Student: The target is the molybdopterin synthase sulfur carrier subunit from Flavobacterium.

Target sequence: MEIKIIAFGSIAELTGKEITVQASDVDSLKVTLQELFPELADRKYAVAVNMKVVQENLELKQNDTVALMPPYSGG

Starting nanobody: QLQLQESGPGLVKPSETLSLTCTVSGGSSSGEIIAEGWIRQPPGKGLEWIGDIVDDGITFYNPSLENRVTISVDTSKNQFSLKLSSVTAADTAVYYCARRQLNLEKPEEEEVRGQGTLVTVSS

Predicted structure:
């Protein structure tokens, strides 16, 4: 699945504001992001899928939008 | 237009719970992810992140404070709150509430912060 990622704040400084990756679920998306941007391994961020923050693995579908959100003013 | 206002006692005794409320007025949440949170600035120091609450329930806390912090939302009153337990003089600071609105389509991040309120921990 080709997944559009929107990053905010200090996460966007590492990844760029908009990127696209291939992923089938949230867990594999995180692995791919860490492979592309190793500095993410040391960062806290929340993941939202289609406007909903997720705390467990979720299957991704074509045209899903993923947001990466750092802590407020912490980076 | 979006406005945030902190309220709560300016003086708290050591070992008690600091409790602040942020009232949100104006603004729209359609098509946006909403994150609401608290930061503080102790006298003579930089800003310190306390925690955020996202989508009315998911919380992220500063690990140095997480055992003492609760952030909650009351959507019926357009408010979110901070409780910090077992305070000491080290918790004296100006406390700010803030709201981020994250638009995925433009994409844009909009942030509004309250004016801040001084909370002094003293006997």
């Amino acid at each position: 699945m080709e997944i559009k990622i929107i990053a905010f704040g200090s996460i966007a400084e590492l990844t760029g504001k908009e990127i696209t990756v291939q992923a089938s679920d949230v867990d594999s998306l995180k692995v791919t992001l860490q492979e592309l941007f190793p500095e993410l391994a040391d960062r806290k961020y929340a993941v939202a899928v289609n406007m909903k923050v997720v705390q467990e693995n979720l299957e991704l579908k074509q045209n899903d939008t993923v947001a990466l959100m750092p802590p407020y003013s912490g980076g | 237009q979006l406005q945030l206002q902190e309220s709560g006692p300016g003086l708290v005794k050591p070992s008690e719970t600091l409790s602040l409320t942020c009232t949100v007025s104006g603004g729209s949440s359609s098509g946006e992810i909403i994150a609401e949170g608290w930061i503080r600035q102790p006298p003579g120091k930089g800003l310190e992140w306390i925690g955020d609450i996202v989508d009315d329930g998911i919380t992220f806390y500063n690990p140095s404070l997480e055992n003492r912090v609760t952030i909650s939302v009351d959507t019926s009153k357009n408010q979110f709150s901070l409780k910090l337990s077992s305070v000491t003089a080290a918790d004296t600071a100006v406390y700010y509430c803030a709201r981020r609105q994250l638009n995925l389509e433009k994409p844009e991040e909009e942030e509004v912060r309250g004016q801040g309120t001084l909370v002094t921990v003293s006997s």

All structures and effects here come from a prediction model, with no binding measured.

Is the nanobody with p.Asp52Leu + p.Leu102Ile + p.Pro107Leu + p.Glu109Tyr worse at binding than the start?

Tutor: Yes, it is predicted to be worse, so the start remains the baseline. Binder Asp52 originally hydrogen-bonds to the backbone of target Tyr72, while the other three residues cover target Ile6, Phe8, Glu18 and Met69. Leucine's side chain cannot make that bond, but the variant has no reliable placement, so the cause is uncertain.

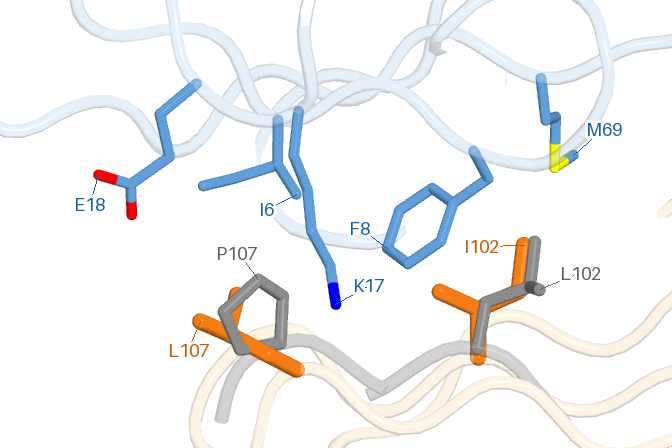
p.Pro107Leu and p.Leu102Ile near target Ile6, Phe8 and Met69, with old side chains gray, new ones orange and target residues blue. Dashes in these pictures mark polar contacts in a single prediction; some don't hold up in repeat predictions, and the text doesn't count them.

Student: Would you keep p.Asp56Asn + p.Leu102Phe or drop it?

Tutor: Keep it as the baseline; predicted binding improves greatly. Binder Asp56 has no stable contact, whereas Asn56 hydrogen-bonds to the backbone of target Val53. Binder Phe102, like the leucine, rests against target Phe8 and Met69, and its ring may fit these nonpolar groups better. The pair wins despite losing binder Asp52's bond to target Tyr72.

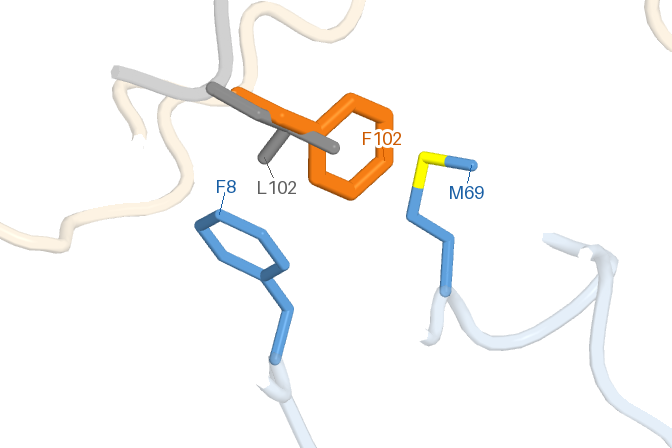
p.Leu102Phe beside target Phe8 and Met69.

Student: Suppose p.Gly31Lys + p.Ile33Leu + p.Ile58Thr + p.Phe102Glu were present. Would this be a poorer binder?

Tutor: Yes, a far poorer one in the prediction, so the baseline stays. No trustworthy pose emerges. Replacing binder Phe102 with a charge beside target Phe8 and Met69 is a plausible cause, though the changes at 33 and 58 also alter packing residues.

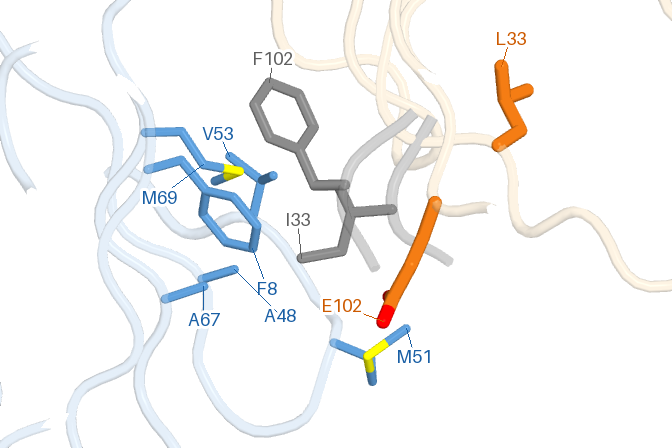
p.Ile33Leu and p.Phe102Glu laid onto the earlier pose, near target Phe8, Met51 and Met69.

Student: Would p.Ala35Met be a gain or a loss?

Tutor: A predicted gain, and it joins the baseline. The binder's alanine makes no lasting contact, while methionine reaches target Met69. The longer, flexible side chain probably fills space over that hydrophobic surface.

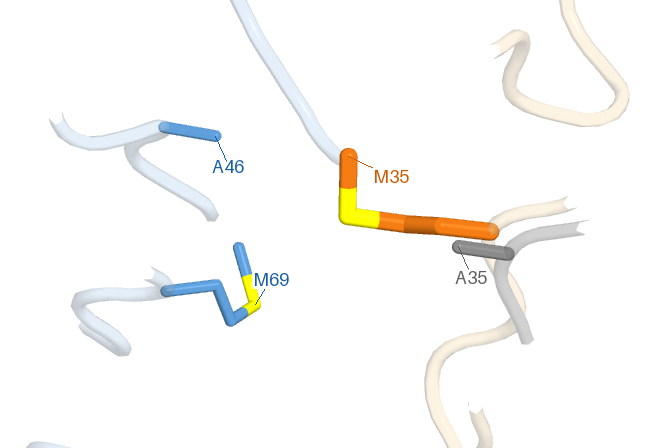
p.Ala35Met near target Ala46 and Met69.

Student: What's p.Ile58Leu + p.Glu111Met likely to do to binding?

Tutor: Likely enhance it, by the prediction, so both carry forward. Binder residue 58 keeps target Gln55 but lets go of Val53 and Val54. Binder residue 111 still lies against target Tyr72, whose ring may prefer an uncharged neighbor. Elsewhere, binder Asp52 regains its hydrogen bond, and Asn56 adds one through its backbone to target Gln55.

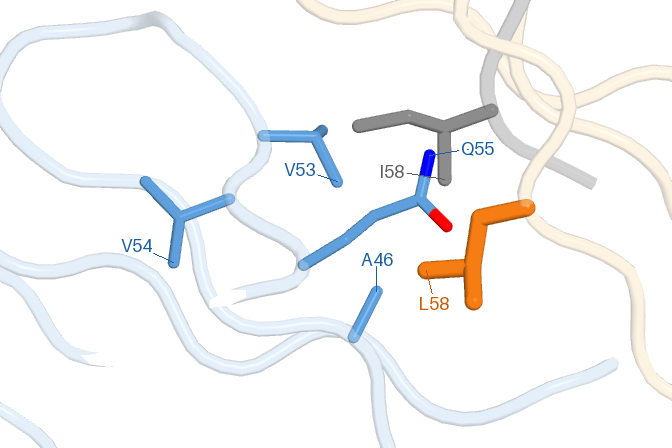
p.Ile58Leu beside target Val53, Val54 and Gln55.

Student: I'm curious whether p.Phe102Trp + p.Asn103Ile leaves the target bound more firmly.

Tutor: No, much less firmly as modelled, so neither stays. Binder Trp102 still meets target Phe8 and Met69, and residue 103 only grazes Phe8 either way. However, binder Leu104 loses target Ala67, and binder Pro107 loses target Ile6 and Phe8. The larger ring may displace this loop, CDR3, but the two changes cannot be separated.

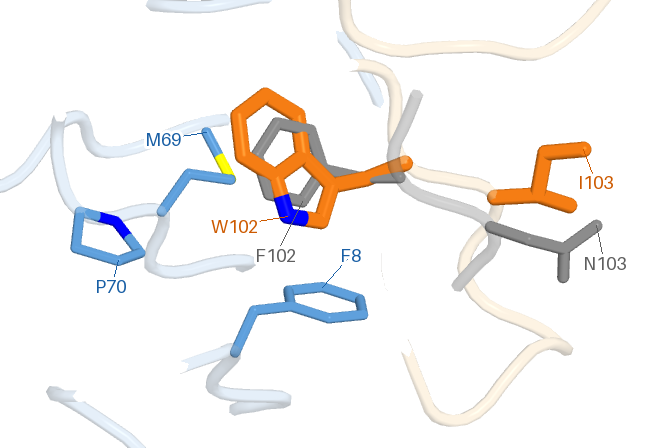
p.Phe102Trp and p.Asn103Ile near target Phe8, Met69 and Pro70.

Student: Is p.Met35Lys + p.Arg100Trp worse at binding than the baseline?

Tutor: Yes, it is computed to be far worse, and is discarded. Binder Arg100 hydrogen-bonds to the backbone of target Pro70 and leans on Tyr72; tryptophan contacts target Ser73 instead. Binder residue 35, previously in light contact, takes over the Pro70 bond as lysine. That apparently cannot compensate, and binder Asp52 and Asn56 each lose a bond too.

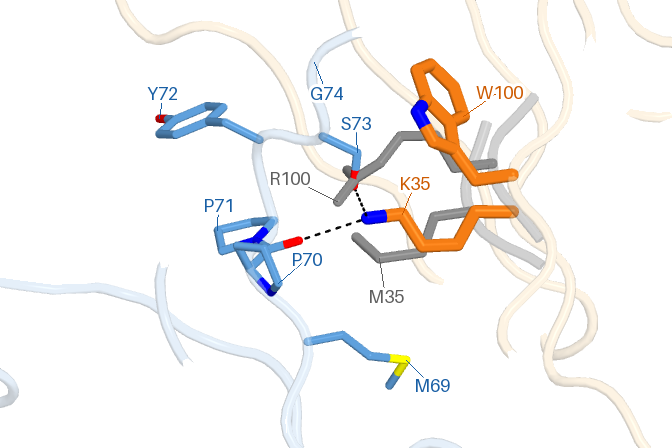
p.Arg100Trp and p.Met35Lys along target Pro70, Tyr72 and Ser73.

Student: Would you keep or drop p.Asn56Asp + p.Leu58Val?

Tutor: Drop it; predicted binding suffers badly. Binder Asn56 hydrogen-bonds to target Val53 and Gln55, whereas aspartate only brushes target Lys52 and Val53. Binder residue 58 retains its Gln55 contact, so the likelier problem is losing the amide, which can donate hydrogen bonds as a carboxylate cannot.

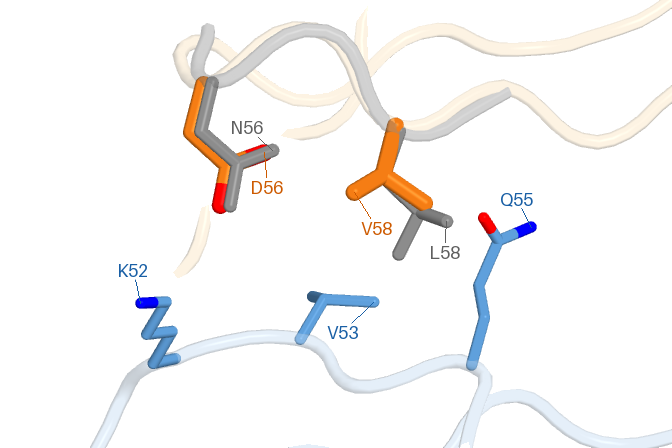
p.Asn56Asp and p.Leu58Val near target Lys52, Val53 and Gln55, with the old binder laid onto the new pose.

Student: Suppose the binder carried p.Ile33Leu + p.Phe102Tyr. Would it become poorer?

Tutor: No, it is expected to be about as good, and the baseline stands. Both binder positions keep their partners, while Leu33 adds target Ala48 and Tyr102 bonds to the backbone of target Pro70. A new hydrogen bond may merely repay the cost of taking a hydroxyl out of water.

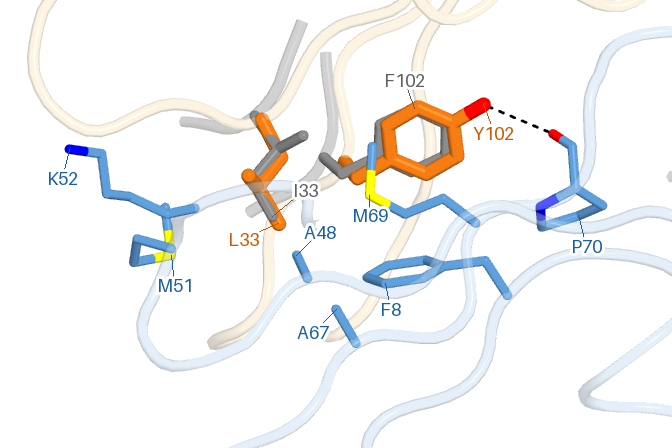
p.Ile33Leu and p.Phe102Tyr among target Phe8, Ala48, Met69 and Pro70.

Student: Is p.Glu109His a gain or a loss?

Tutor: A large predicted loss, so glutamate stays. Either binder residue only skims target Phe8, which explains little. The effect may be indirect, since binder Leu104 again loses target Ala67 and binder Pro107 leaves target Ile6 and Phe8.

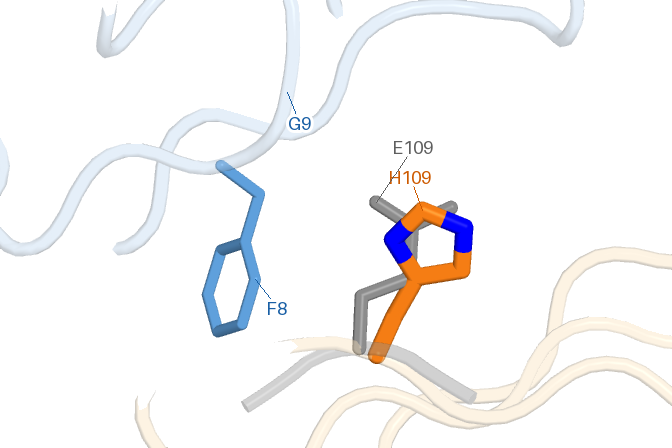
p.Glu109His beside target Phe8 and Gly9.

Student: What's p.Met35Leu + p.Asn56Phe + p.Leu58Ile + p.Phe60Thr likely to do?

Tutor: Likely diminish binding sharply, by the model, so none is kept. Binder residue 56 forfeits all its hydrogen bonds to the target. Binder Phe60 spans target Lys44, Tyr45, Ala46 and Pro71, but the small threonine reaches only Lys44. Added packing from binder Leu35 and Ile58 seems too little to offset this.

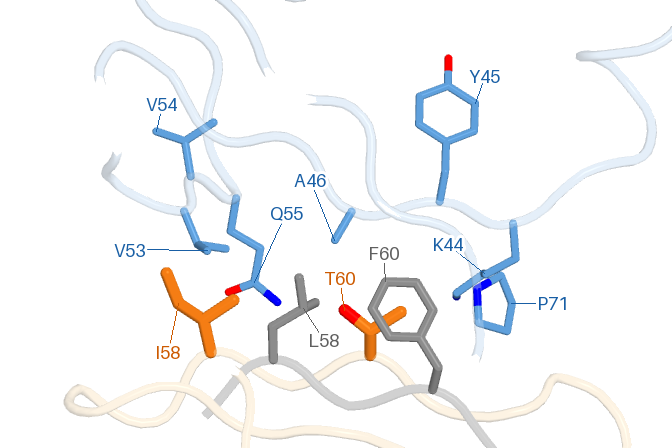
p.Phe60Thr and p.Leu58Ile near target Lys44, Ala46, Val53 and Gln55.

Student: Does p.Lys106Ile leave the target held more firmly?

Tutor: No, about as firmly in the prediction, and it is not adopted. Neither binder side chain engages the target steadily.

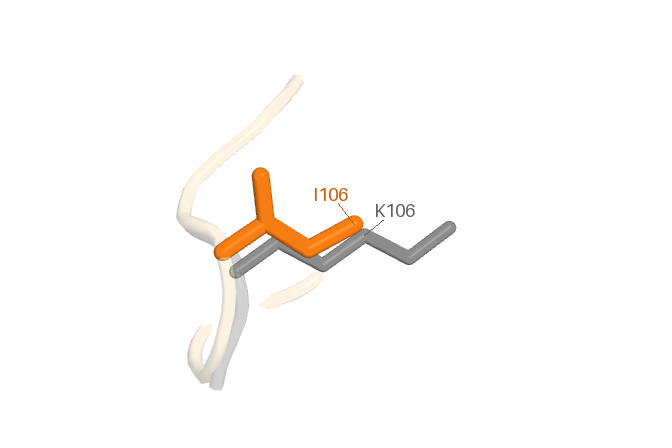
p.Lys106Ile, with no target residue close enough to draw.

Student: Does p.Asp52Val bind worse than the baseline?

Tutor: Yes, far worse as computed, so aspartate remains. Valine still touches target Pro71 but cannot bond to the backbone of Tyr72. Binder framework residues Ile39 and Trp49 also lose target Tyr72 and Pro71, respectively. Since the second step improves without that bond, this wider loosening probably matters too.

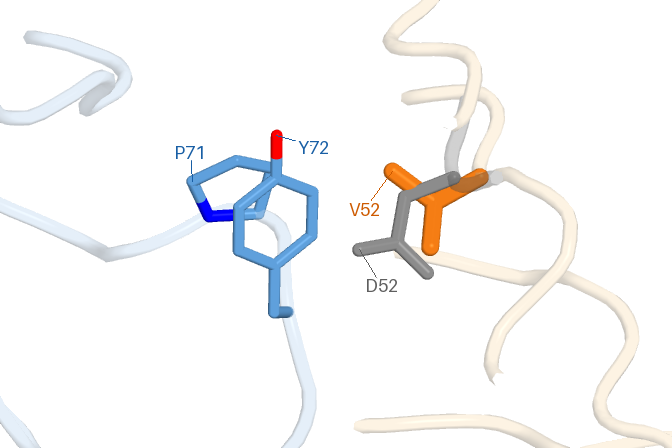
p.Asp52Val beside target Pro71 and Tyr72.

Student: Would you keep p.Ser30Pro + p.Glu32Thr + p.Val54Phe + p.Pro107Ala or drop it?

Tutor: Keep it as the baseline; modelled binding improves. Binder Val54 reaches only target Val53, while phenylalanine also covers Ala46 and Met69. Binder residue 107 trades target Ile6 and Phe8 for packing and a backbone hydrogen bond with Lys17, perhaps because alanine has the backbone NH that proline lacks. Binder residues 30 and 32 make little or no contact, though this step isolates no single change.

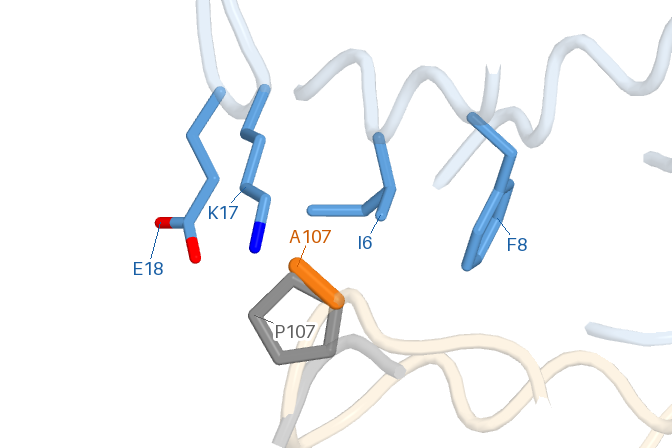
p.Pro107Ala near target Ile6, Phe8 and Lys17.

Student: Suppose p.Ile33Gly + p.Met35Gly + p.Asp52Pro + p.Phe60Lys were present. Would binding be poorer?

Tutor: Yes, it is predicted to be far poorer, and the baseline holds. The variant cannot be placed with confidence. The glycines remove side chains covering target Met51, Met69 and Pro71, and the binder also gives up Asp52's carboxylate and Phe60's ring. Together, that probably strips away too much interface.

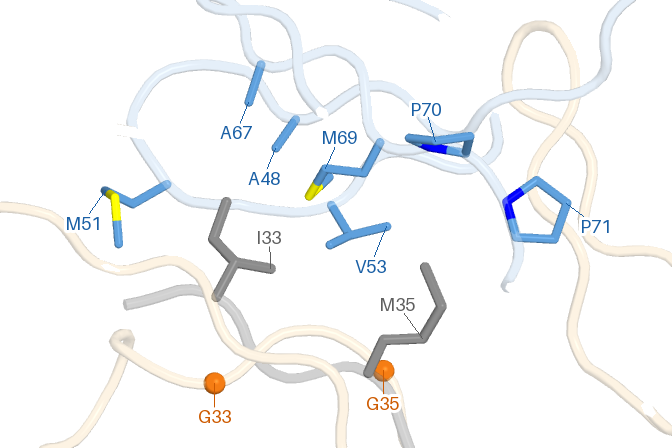
p.Ile33Gly and p.Met35Gly laid onto the earlier pose, near target Met51, Met69 and Pro71.

Student: Would p.Gly31Ile + p.Glu109Thr be a gain or a loss?

Tutor: Neither, in the prediction, so the baseline is unchanged. Both positions stay at the fringe, by target Met51 and Phe8 respectively. Binder Arg100 loses its bond to target Pro70, possibly balanced by extra packing from binder Phe60 and Leu104.

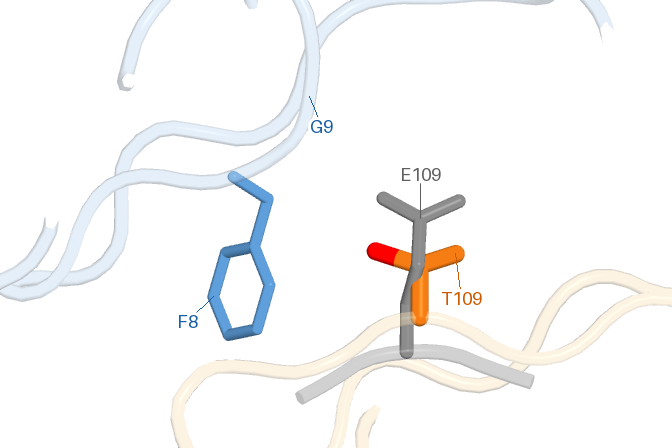
p.Glu109Thr beside target Phe8 and Gly9.

Student: What's p.Ala107His likely to do?

Tutor: Likely nothing much to predicted binding, so alanine stays. Histidine gives up the backbone bond to target Lys17 but still lies against it, touches target Ile6 and hydrogen-bonds to Glu18. It looks like an even trade.

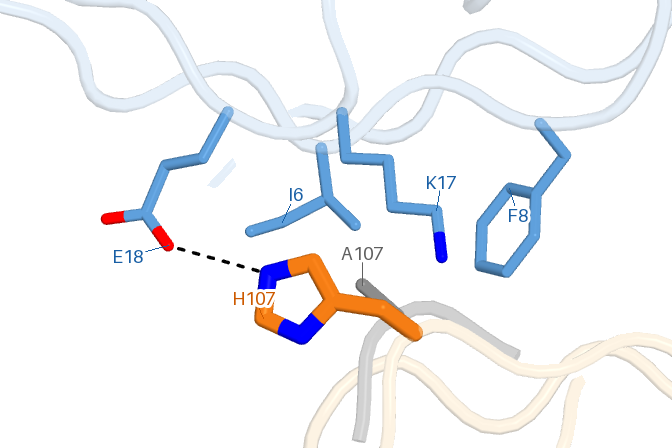
p.Ala107His among target Ile6, Lys17 and Glu18.

Student: Which design is best overall?

Tutor: The one carrying p.Ser30Pro + p.Glu32Thr + p.Ala35Met + p.Val54Phe + p.Asp56Asn + p.Ile58Leu + p.Leu102Phe + p.Pro107Ala + p.Glu111Met. It is predicted to bind far better than the start, with a confidently modelled interface.

Final sequence: QLQLQESGPGLVKPSETLSLTCTVSGGSSPGTIIMEGWIRQPPGKGLEWIGDIFDNGLTFYNPSLENRVTISVDTSKNQFSLKLSSVTAADTAVYYCARRQFNLEKAEEEMVRGQGTLVTVSS

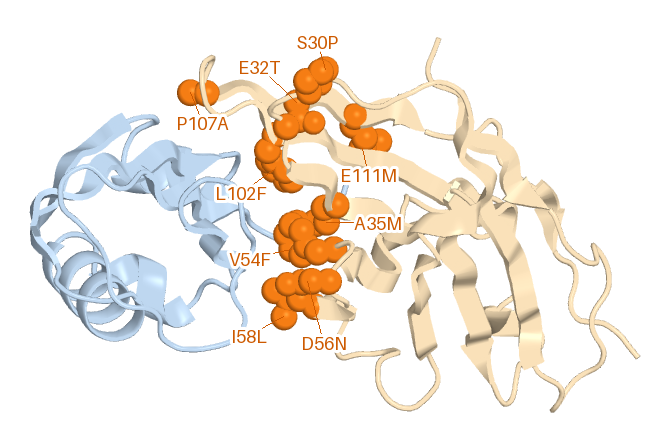
The final complex, with the target pale blue, the binder pale orange and side chains that differ from the start as orange spheres.

Student: What does this target want from a binder?

Tutor: The predictions favor nonpolar cover over target Phe8, Ala46, Met51 and Met69, supplied by binder Ile33, Phe54, Phe60, Phe102 and Leu104. Leucine at 33 with tyrosine at 102 serves about as well. Binder Met35, Ile39, Trp49, Arg100 and Met111 surround target Pro71 and Tyr72.

They also favor polar side chains that bond to the target's backbone: binder Asp52 to Tyr72, Asn56 to Val53 and Arg100 to Pro70.

They disfavor valine at binder position 52 and histidine at 109. On weaker evidence from combined changes, they also argue against aspartate or phenylalanine at 56, glutamate or tryptophan at 102, and replacing Phe60 or Arg100.